Changing a minibinder against a Hymenobacter TNase-like protein

The starting design is a 93-residue minibinder that lays one edge of its beta sheet against its target, a TNase-like domain-containing protein from Hymenobacter. Every structure and outcome here reflects how a prediction model sees the interface, not a laboratory measurement.

Target sequence: MLDADTYEVLLPAGLVRLRLLGADAPELGQPFGRQAADSMARLLRGRRLQVDRDAADRYGRSLAGLRVAVTNRMGRQWLRVDSLAVARGWAWAYEPGQTAPRWATLQQLAQARHRGLWKCGTAAPVRPTVWRAYNKQEKLAGWRRCSW

Starting binder: MPETVVLRSGGVTITRRRVPADDPDEVRLRFTARRGRDRVEIDVFLDRKRLEPGPASAVIVNIRSASGYRLADALARHILKRYPGTEIVRPAR

Folding the sequences together gives this model.
């Protein structure tokens, strides 16, 4: 398993890789990465999923996202998995080329509530792209910023 | 609900069990595949009136070995023969 934001979908035409669009999860080898993956697995296990598709693509098909069914006393809701990951503090809000990603407000809420990644404050976790650039000493320091 | 064996082949045993569904308009079927120490589950959700699948279905989690992924593939093939409208989602390798 690569991380909490990457999936494979078995379709009639074959296996397709799906990357969650609005979220960037920690890698398995970085702080909180295993916990984020385990938390996502618990959320999705045994629940009905819906794969969002780009219906306009006439030459091929791209998978636009993933929703999960949540049932409460008001009925069934189809919730975007990327939004849930951000709201629970399992991933950063992320959108390539955007300074204000769509889930930025959910990230702010997760930070205010010290959820997941944010349990030791907003400065403790390290984004995956920054983590990949860290040397050994920087990675050791990252592990020591919190009791992950 | 009783667990029913639906396949035994090549050291793989697949069982099916009806489990409670959150939505009263659905039937939830849990398929479990076992081979040695490996165990994989996929839930299929059927419309209660038509007994046909909607959009699928389950993330296969805690697959930690190549043999686990092969077992998941075998289970998915079994399900897709019976319920071809099902889409099966799993963590990427």
């Amino acid at each position: 398993m690569l991380d909490a934001d990457t999936y494979e979908v078995l379709l009639p035409a074959g296996l397709v890789r799906l990357r969650l669009l609005g979220a960037d999860a920690p890698e398995l080898g970085q702080p909180f990465g295993r916990q984020a993956a385990d938390s996502m697995a618990r959320l999705l296990r045994g629940r009905r999923l819906q794969v969002d598709r780009d219906a306009a693509d006439r030459y091929g098909r791209s998978l636009a996202g993933l929703r999960v069914a949540v049932t409460n006393r008001m009925g069934r809701q189809w919730l975007r998995v990327d939004s849930l990951a951000v709201a629970r503090g399992w991933a950063w809000a992320y959108e390539p080329g955007q300074t204000a990603p769509r889930w930025a407000t959910l990230q702010q809420l997760a930070q205010a509530r010290h959820r997941g990644l944010w349990k030791c404050g907003t400065a403790a976790p390290v984004r995956p792209t920054v983590w990949r650039a860290y040397n050994k000493q920087e990675k050791l320091a990252g592990w020591r910023r919190c009791s992950w | 609900m009783p667990e029913t064996v639906v396949l035994r082949s090549g050291g793989v045993t697949i069982t099916r069990r009806r489990v409670p569904a959150d939505d009263p308009d659905e039937v939830r079927l849990r398929f479990t595949a076992r081979r040695g120490r490996d165990r994989v589950e996929i839930d299929v959700f059927l419309d209660r009136k038509r007994l046909e699948p909607g959009p699928a279905s389950a993330v296969i989690v805690n697959i930690r070995s190549a043999s686990g992924y092969r077992l998941a593939d075998a289970l998915a093939r079994h399900i897709l023969k019976r319920y071809p409208g099902t889409e099966i989602v799993r963590p990427a390798r």

Binder residues Ile88, Arg90 and Ala92, in and just beyond the sixth strand, form backbone hydrogen bonds with target Leu10, Glu8, Thr6 and Leu2. On the binder's fifth strand, Val59 rests against target Leu44 and Leu49. Its third and fourth strands face an arginine-rich target loop running from Arg45 to Arg48. Each variant is made from, and compared with, the best design so far, called the incumbent.

Q: What does p.Lys49Ser do in a binder loop?

A: Predicted binding is about the same. Neither the long, charged lysine nor the small serine keeps up any contact with the target, which probably explains the indifference. The starting design remains the incumbent.

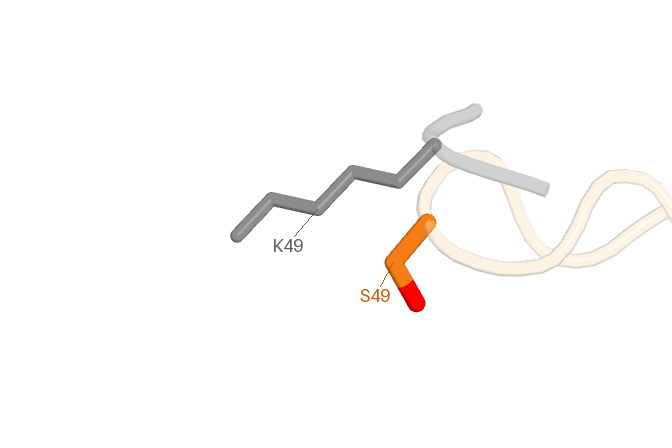
The site of p.Lys49Ser, with the old side chain gray and the new one orange; target residues, blue in close-ups, are too distant to appear here. Throughout, dashed lines are the polar contacts of just the one model drawn; some don't hold up in repeat predictions, and the text doesn't count them.

Q: How does p.Pro91Gln fare in the sixth strand?

A: It is predicted to impair binding. Proline sits against target Met1, whereas glutamine leans on target Tyr7. The rigid ring may help shape the backbone between two hydrogen-bonding neighbours, a job a flexible polar residue would do less well. Proline stays.

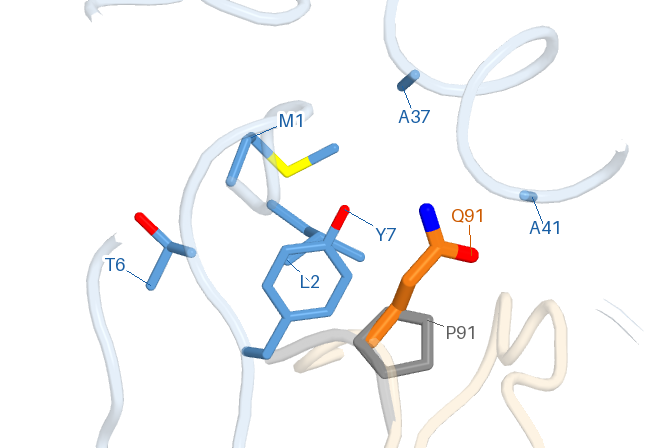
The change p.Pro91Gln among target residues including Met1, Leu2, Thr6 and Tyr7.

Q: What about p.Val61Ser in the fifth strand?

A: The modelled interaction is essentially unchanged. Valine touches target Ala41 and Arg45, and serine has no lasting partner, so those contacts appear to contribute little. The change is not kept.

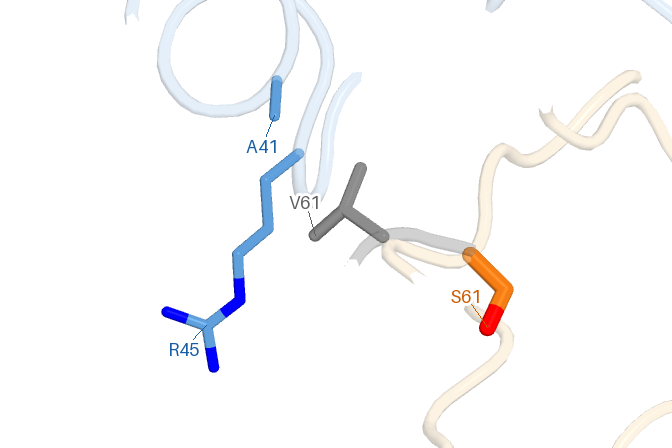
A view of p.Val61Ser with target Ala41 and Arg45.

Q: What follows from p.Ala92Met, near the binder's C-terminus?

A: Predicted binding is weaker. Methionine still lies against target Thr6, Tyr7 and Glu8 and also reaches Arg17, but of alanine's backbone bonds to target Leu2 and Thr6, only the second survives. The larger side chain may pull the tail out of position, and a new backbone bond from binder Ala58 to target Leu49 does not compensate. Alanine stays.

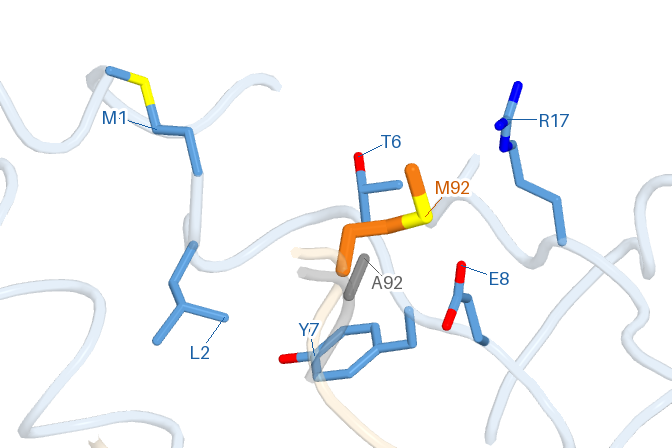
The change p.Ala92Met beside target Leu2, Thr6, Tyr7, Glu8 and Arg17.

Q: How does the sixth strand take p.Val89Ala?

A: This variant is far inferior by the score and is dropped. Valine nestles among target Tyr7, Leu49 and Leu66, while alanine only grazes Glu8, Val9 and Leu49. Removing two methyl groups probably leaves a hydrophobic hollow underfilled right beside the paired strands.

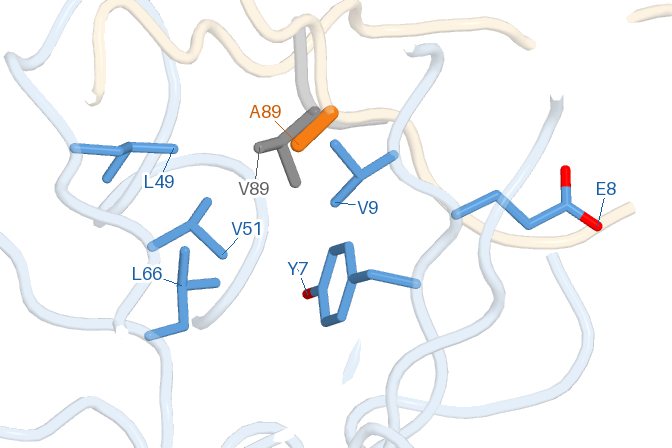
Target Tyr7, Glu8, Val9, Leu49 and Leu66 around p.Val89Ala.

Q: What does the loop change p.Asp22Glu do?

A: It makes no appreciable difference to predicted binding. Glutamate, one carbon longer, turns a glancing contact with target Thr71 into a hydrogen bond. Such a bond may gain little over bonding with water, and the incumbent stands.

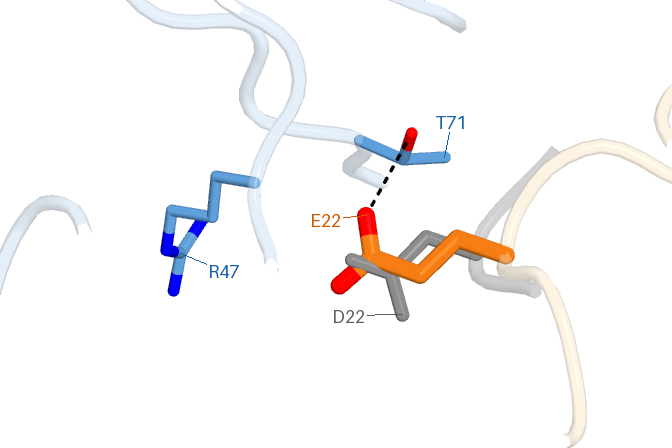
A close-up of p.Asp22Glu with target Arg47 and Thr71.

Q: And p.Phe45Trp in the fourth strand?

A: The variant is level with the incumbent by the score. Either aromatic ring lies against target Arg47 and Arg48. A few contacts disappear elsewhere, including the salt bridge from binder Glu41 to target Arg45, with no evident net cost. Phenylalanine is retained.

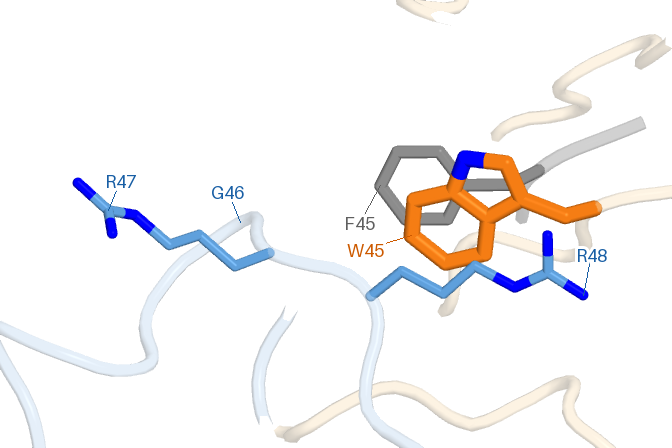
The change p.Phe45Trp next to target Gly46, Arg47 and Arg48.

Q: What happens with p.Val89Phe, back in the sixth strand?

A: The modelled interaction gets weaker. Phenylalanine keeps target Leu49 and Leu66 and adds Val9 and Val51, but gives up Tyr7. Taken with the alanine variant, this suggests a site sized for valine, where excess bulk costs less than a gap. Valine stays.

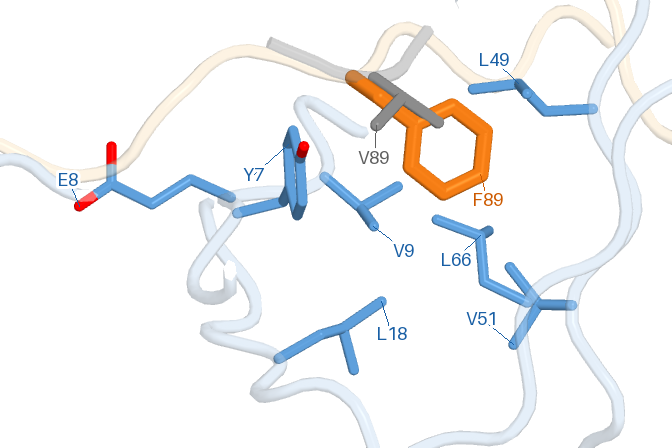
Target Tyr7, Val9, Leu49, Val51 and Leu66 around p.Val89Phe.

Q: One residue along, what does p.Arg90Tyr do?

A: It is predicted to impair binding severely. The backbone bond to target Glu8 persists and the ring finds target Leu15, but the salt bridge to Glu8 is gone, as is binder Ala92's contact with that residue. The charge pair likely reinforces the strand pairing in a way a neutral ring cannot. Arginine is retained.

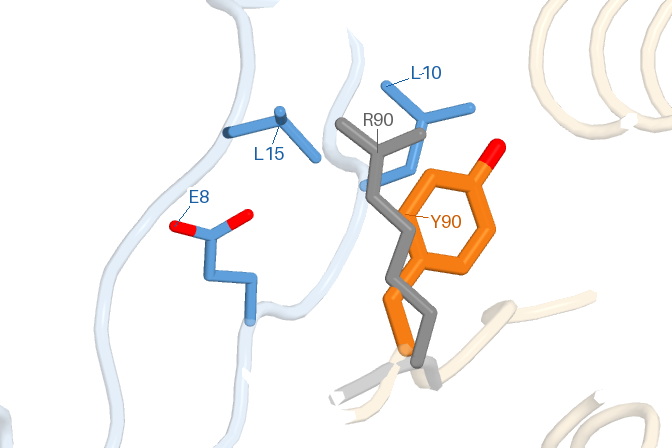
A view of p.Arg90Tyr with target Glu8, Leu10 and Leu15.

Q: How does p.Val59Ser fare in the fifth strand?

A: Predicted binding is stronger, and this variant becomes the incumbent. Valine presses on target Leu44 and Leu49, whereas serine merely brushes Leu49, so the local contacts do not explain the gain. Nearby, however, binder Ala58 acquires a backbone bond with target Leu49, and binder Ala56 meets target Trp78. A smaller side chain may let this segment settle into a better position.

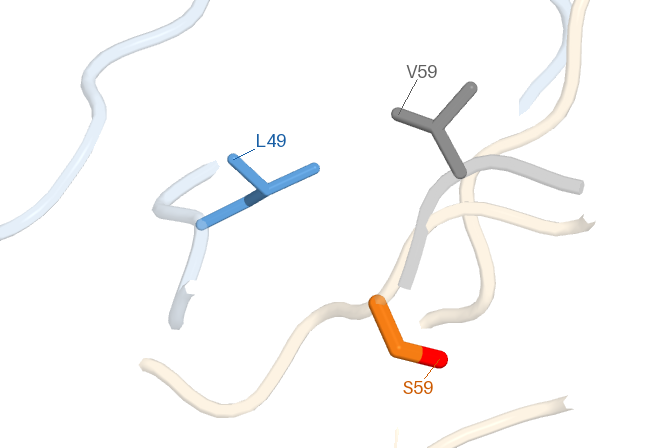
The change p.Val59Ser near target Leu49, with the old binder laid onto the new pose.

Q: What comes of reversing a charge in the third strand with p.Glu26Arg?

A: By the model, the variant is about as likely to bind. Glutamate's salt bridges to target Arg48 and Arg76 give way to an arginine lying against the like-charged Arg48. Binder Asp23 picks up a salt bridge to that same residue, which may offset the loss. The change is not carried forward.

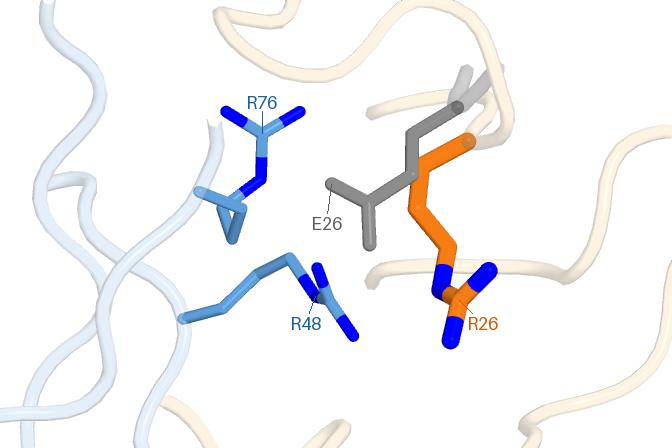
A close-up of p.Glu26Arg with target Arg48 and Arg76.

Q: What does p.Ser59Lys do at the newly changed fifth-strand position?

A: The modelled interaction gets much weaker. Serine skims target Leu49, and lysine makes only faint contact with Leu49 and Arg47. With serine ahead of both valine and lysine, small size seems to matter here, and a positive charge near the target's arginines may add a penalty. Serine stays.

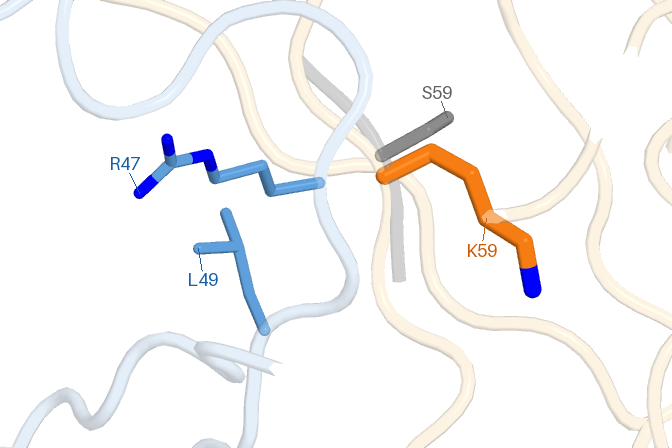
The change p.Ser59Lys beside target Arg47 and Leu49.

Q: How about p.Arg90Pro in the sixth strand?

A: This variant is far less likely to bind, by the model, and is discarded. In the incumbent, arginine holds target Glu8 through both backbone and charge and also touches Leu10. With proline, the binder cannot be placed reliably, so there are no new contacts to read. Like tyrosine it lacks the charge, and it also lacks a backbone NH, which probably disrupts strand pairing.

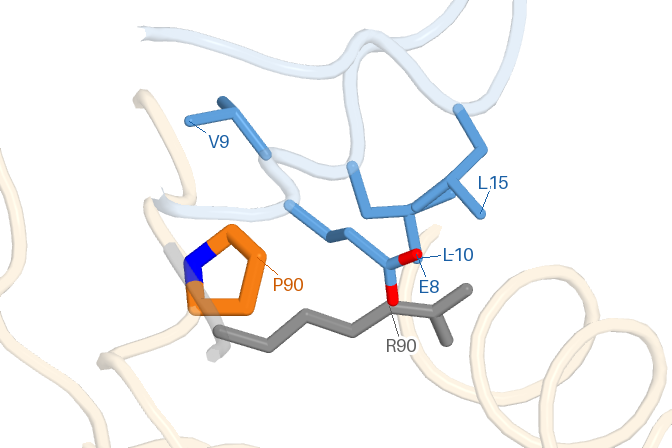
A view of p.Arg90Pro with target Glu8, Val9, Leu10 and Leu15.

Q: What is the effect of p.Asp43Phe in the fourth strand?

A: It is predicted to improve binding greatly, making this variant the incumbent. Aspartate hardly reaches target Gly46, while phenylalanine lies against both Arg45 and Gly46. An acid might seem the natural partner for a basic loop, but glycine's exposed backbone and arginine's hydrocarbon stem plausibly offer a good seat for a flat ring. Binder Ser57 also gains a hydrogen bond to target Arg48, amid smaller packing gains and losses elsewhere.

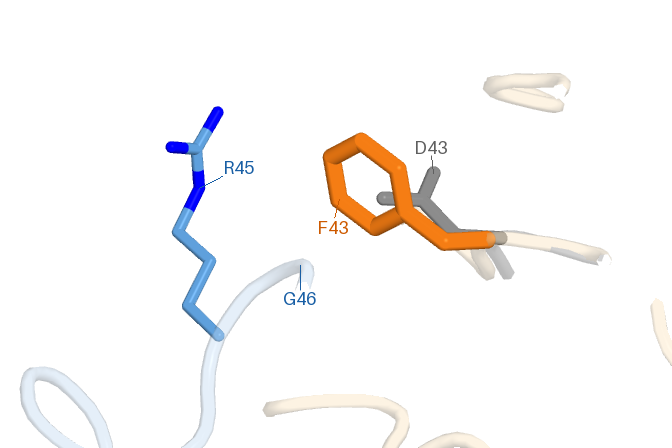
The change p.Asp43Phe next to target Arg45 and Gly46.

Q: What does p.Pro55Asn do in the loop before the fifth strand?

A: The variant is inferior by the score. Proline's backbone bonds to target Arg48, whereas asparagine bonds to the backbone of target Leu49. Next door, binder Ala56 loses its hold on target Arg48, Gln50 and Trp78, suggesting that proline's stiffness keeps the loop in a useful shape. Proline stays.

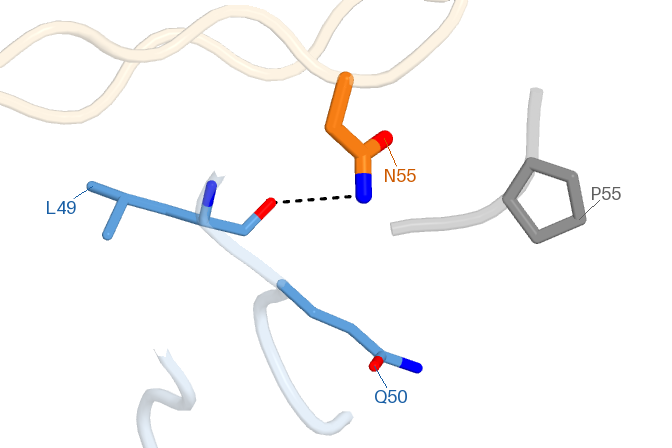
The change p.Pro55Asn with target Leu49 and Gln50, the old binder superimposed on the new pose.

Q: And the charge reversal p.Arg30Asp in the third strand?

A: Predicted binding is weaker. Arginine sits near the like-charged target Arg45, yet aspartate forms no stable contact in its place. Local charge does not explain the result. The cost may be indirect, since binder Ala56, Ser57 and Ile88 lose contacts with target Trp78, Arg48 and Leu10, respectively. The incumbent stands.

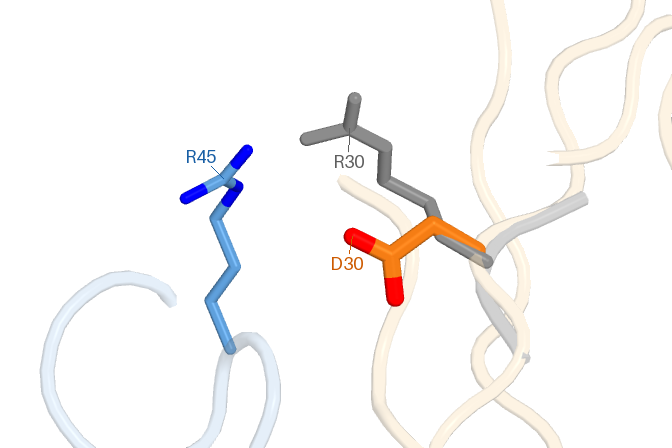
A close-up of p.Arg30Asp with target Arg45.

Q: How does the fifth strand take p.Ala58Asn?

A: The change is predicted to impair binding and is set aside. Alanine both rests on target Leu49 and pairs with its backbone, while asparagine scarcely reaches it. Binder Ala56 also parts from target Arg48, Gln50 and Trp78. The larger, polar side chain probably prevents this segment's close approach.

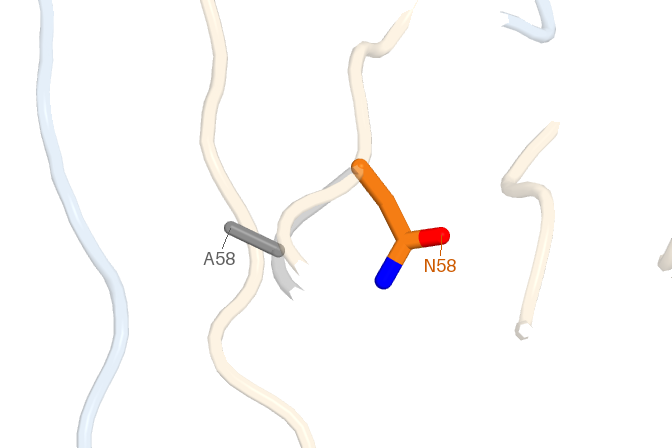
The site of p.Ala58Asn, with the old binder overlaid on the new pose and no target residue near enough to draw.

Q: What comes of the loop change p.Asp23Gly?

A: Predicted binding holds steady. Aspartate lies against target Arg76 and glycine nearly loses touch with it, so this contact seems dispensable. The change is not adopted.

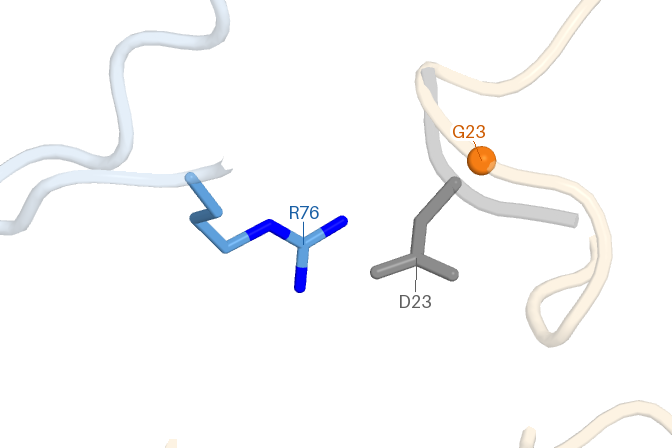
A view of p.Asp23Gly with target Arg76.

The best design overall carries p.Asp43Phe/p.Val59Ser. It is far superior to the starting design by the score, and its interface is predicted with confidence.

Final binder: MPETVVLRSGGVTITRRRVPADDPDEVRLRFTARRGRDRVEIFVFLDRKRLEPGPASASIVNIRSASGYRLADALARHILKRYPGTEIVRPAR

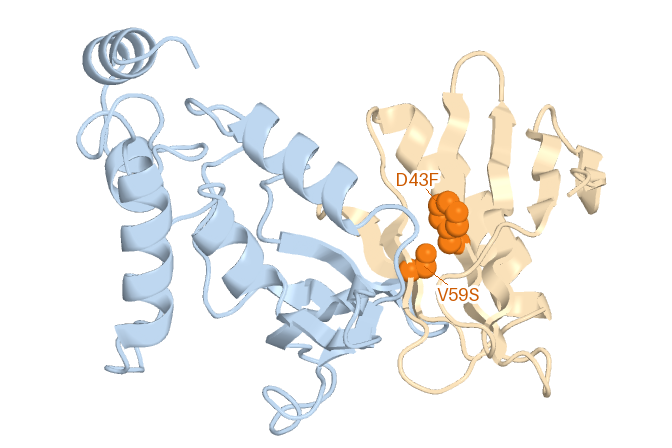
The whole final complex, with the target pale blue, the binder pale orange and the side chains from p.Asp43Phe/p.Val59Ser as orange spheres.

Against this target, the predictions favor a binder strand, here positions 88 to 92, that pairs with the target backbone from Thr6 to Leu10. Position 89 does best with a medium-sized hydrophobic side chain, and position 90 with arginine, which offers target Glu8 both a backbone bond and an opposite charge. Compact Pro91 and Ala92 are preferred to the longer replacements tried.

Across the sheet, the predictions favor an aromatic ring at binder position 43, lying on target Arg45 and Gly46. They also favor proline at 55 and small residues at 58 and 59, which appear to let the binder's backbone approach target Arg48 and Leu49. Binder positions 22, 23, 26, 45, 49 and 61 each tolerate the one substitution tried.

The changes to avoid, by the model, are shrinking or enlarging binder Val89, removing the charge or backbone NH at 90, and adding bulk at 58, 59 or 92. Charge matching alone is also a poor guide near the target's arginine-rich loop: aspartate is inferior by the score to arginine at binder position 30, and far inferior to phenylalanine at 43.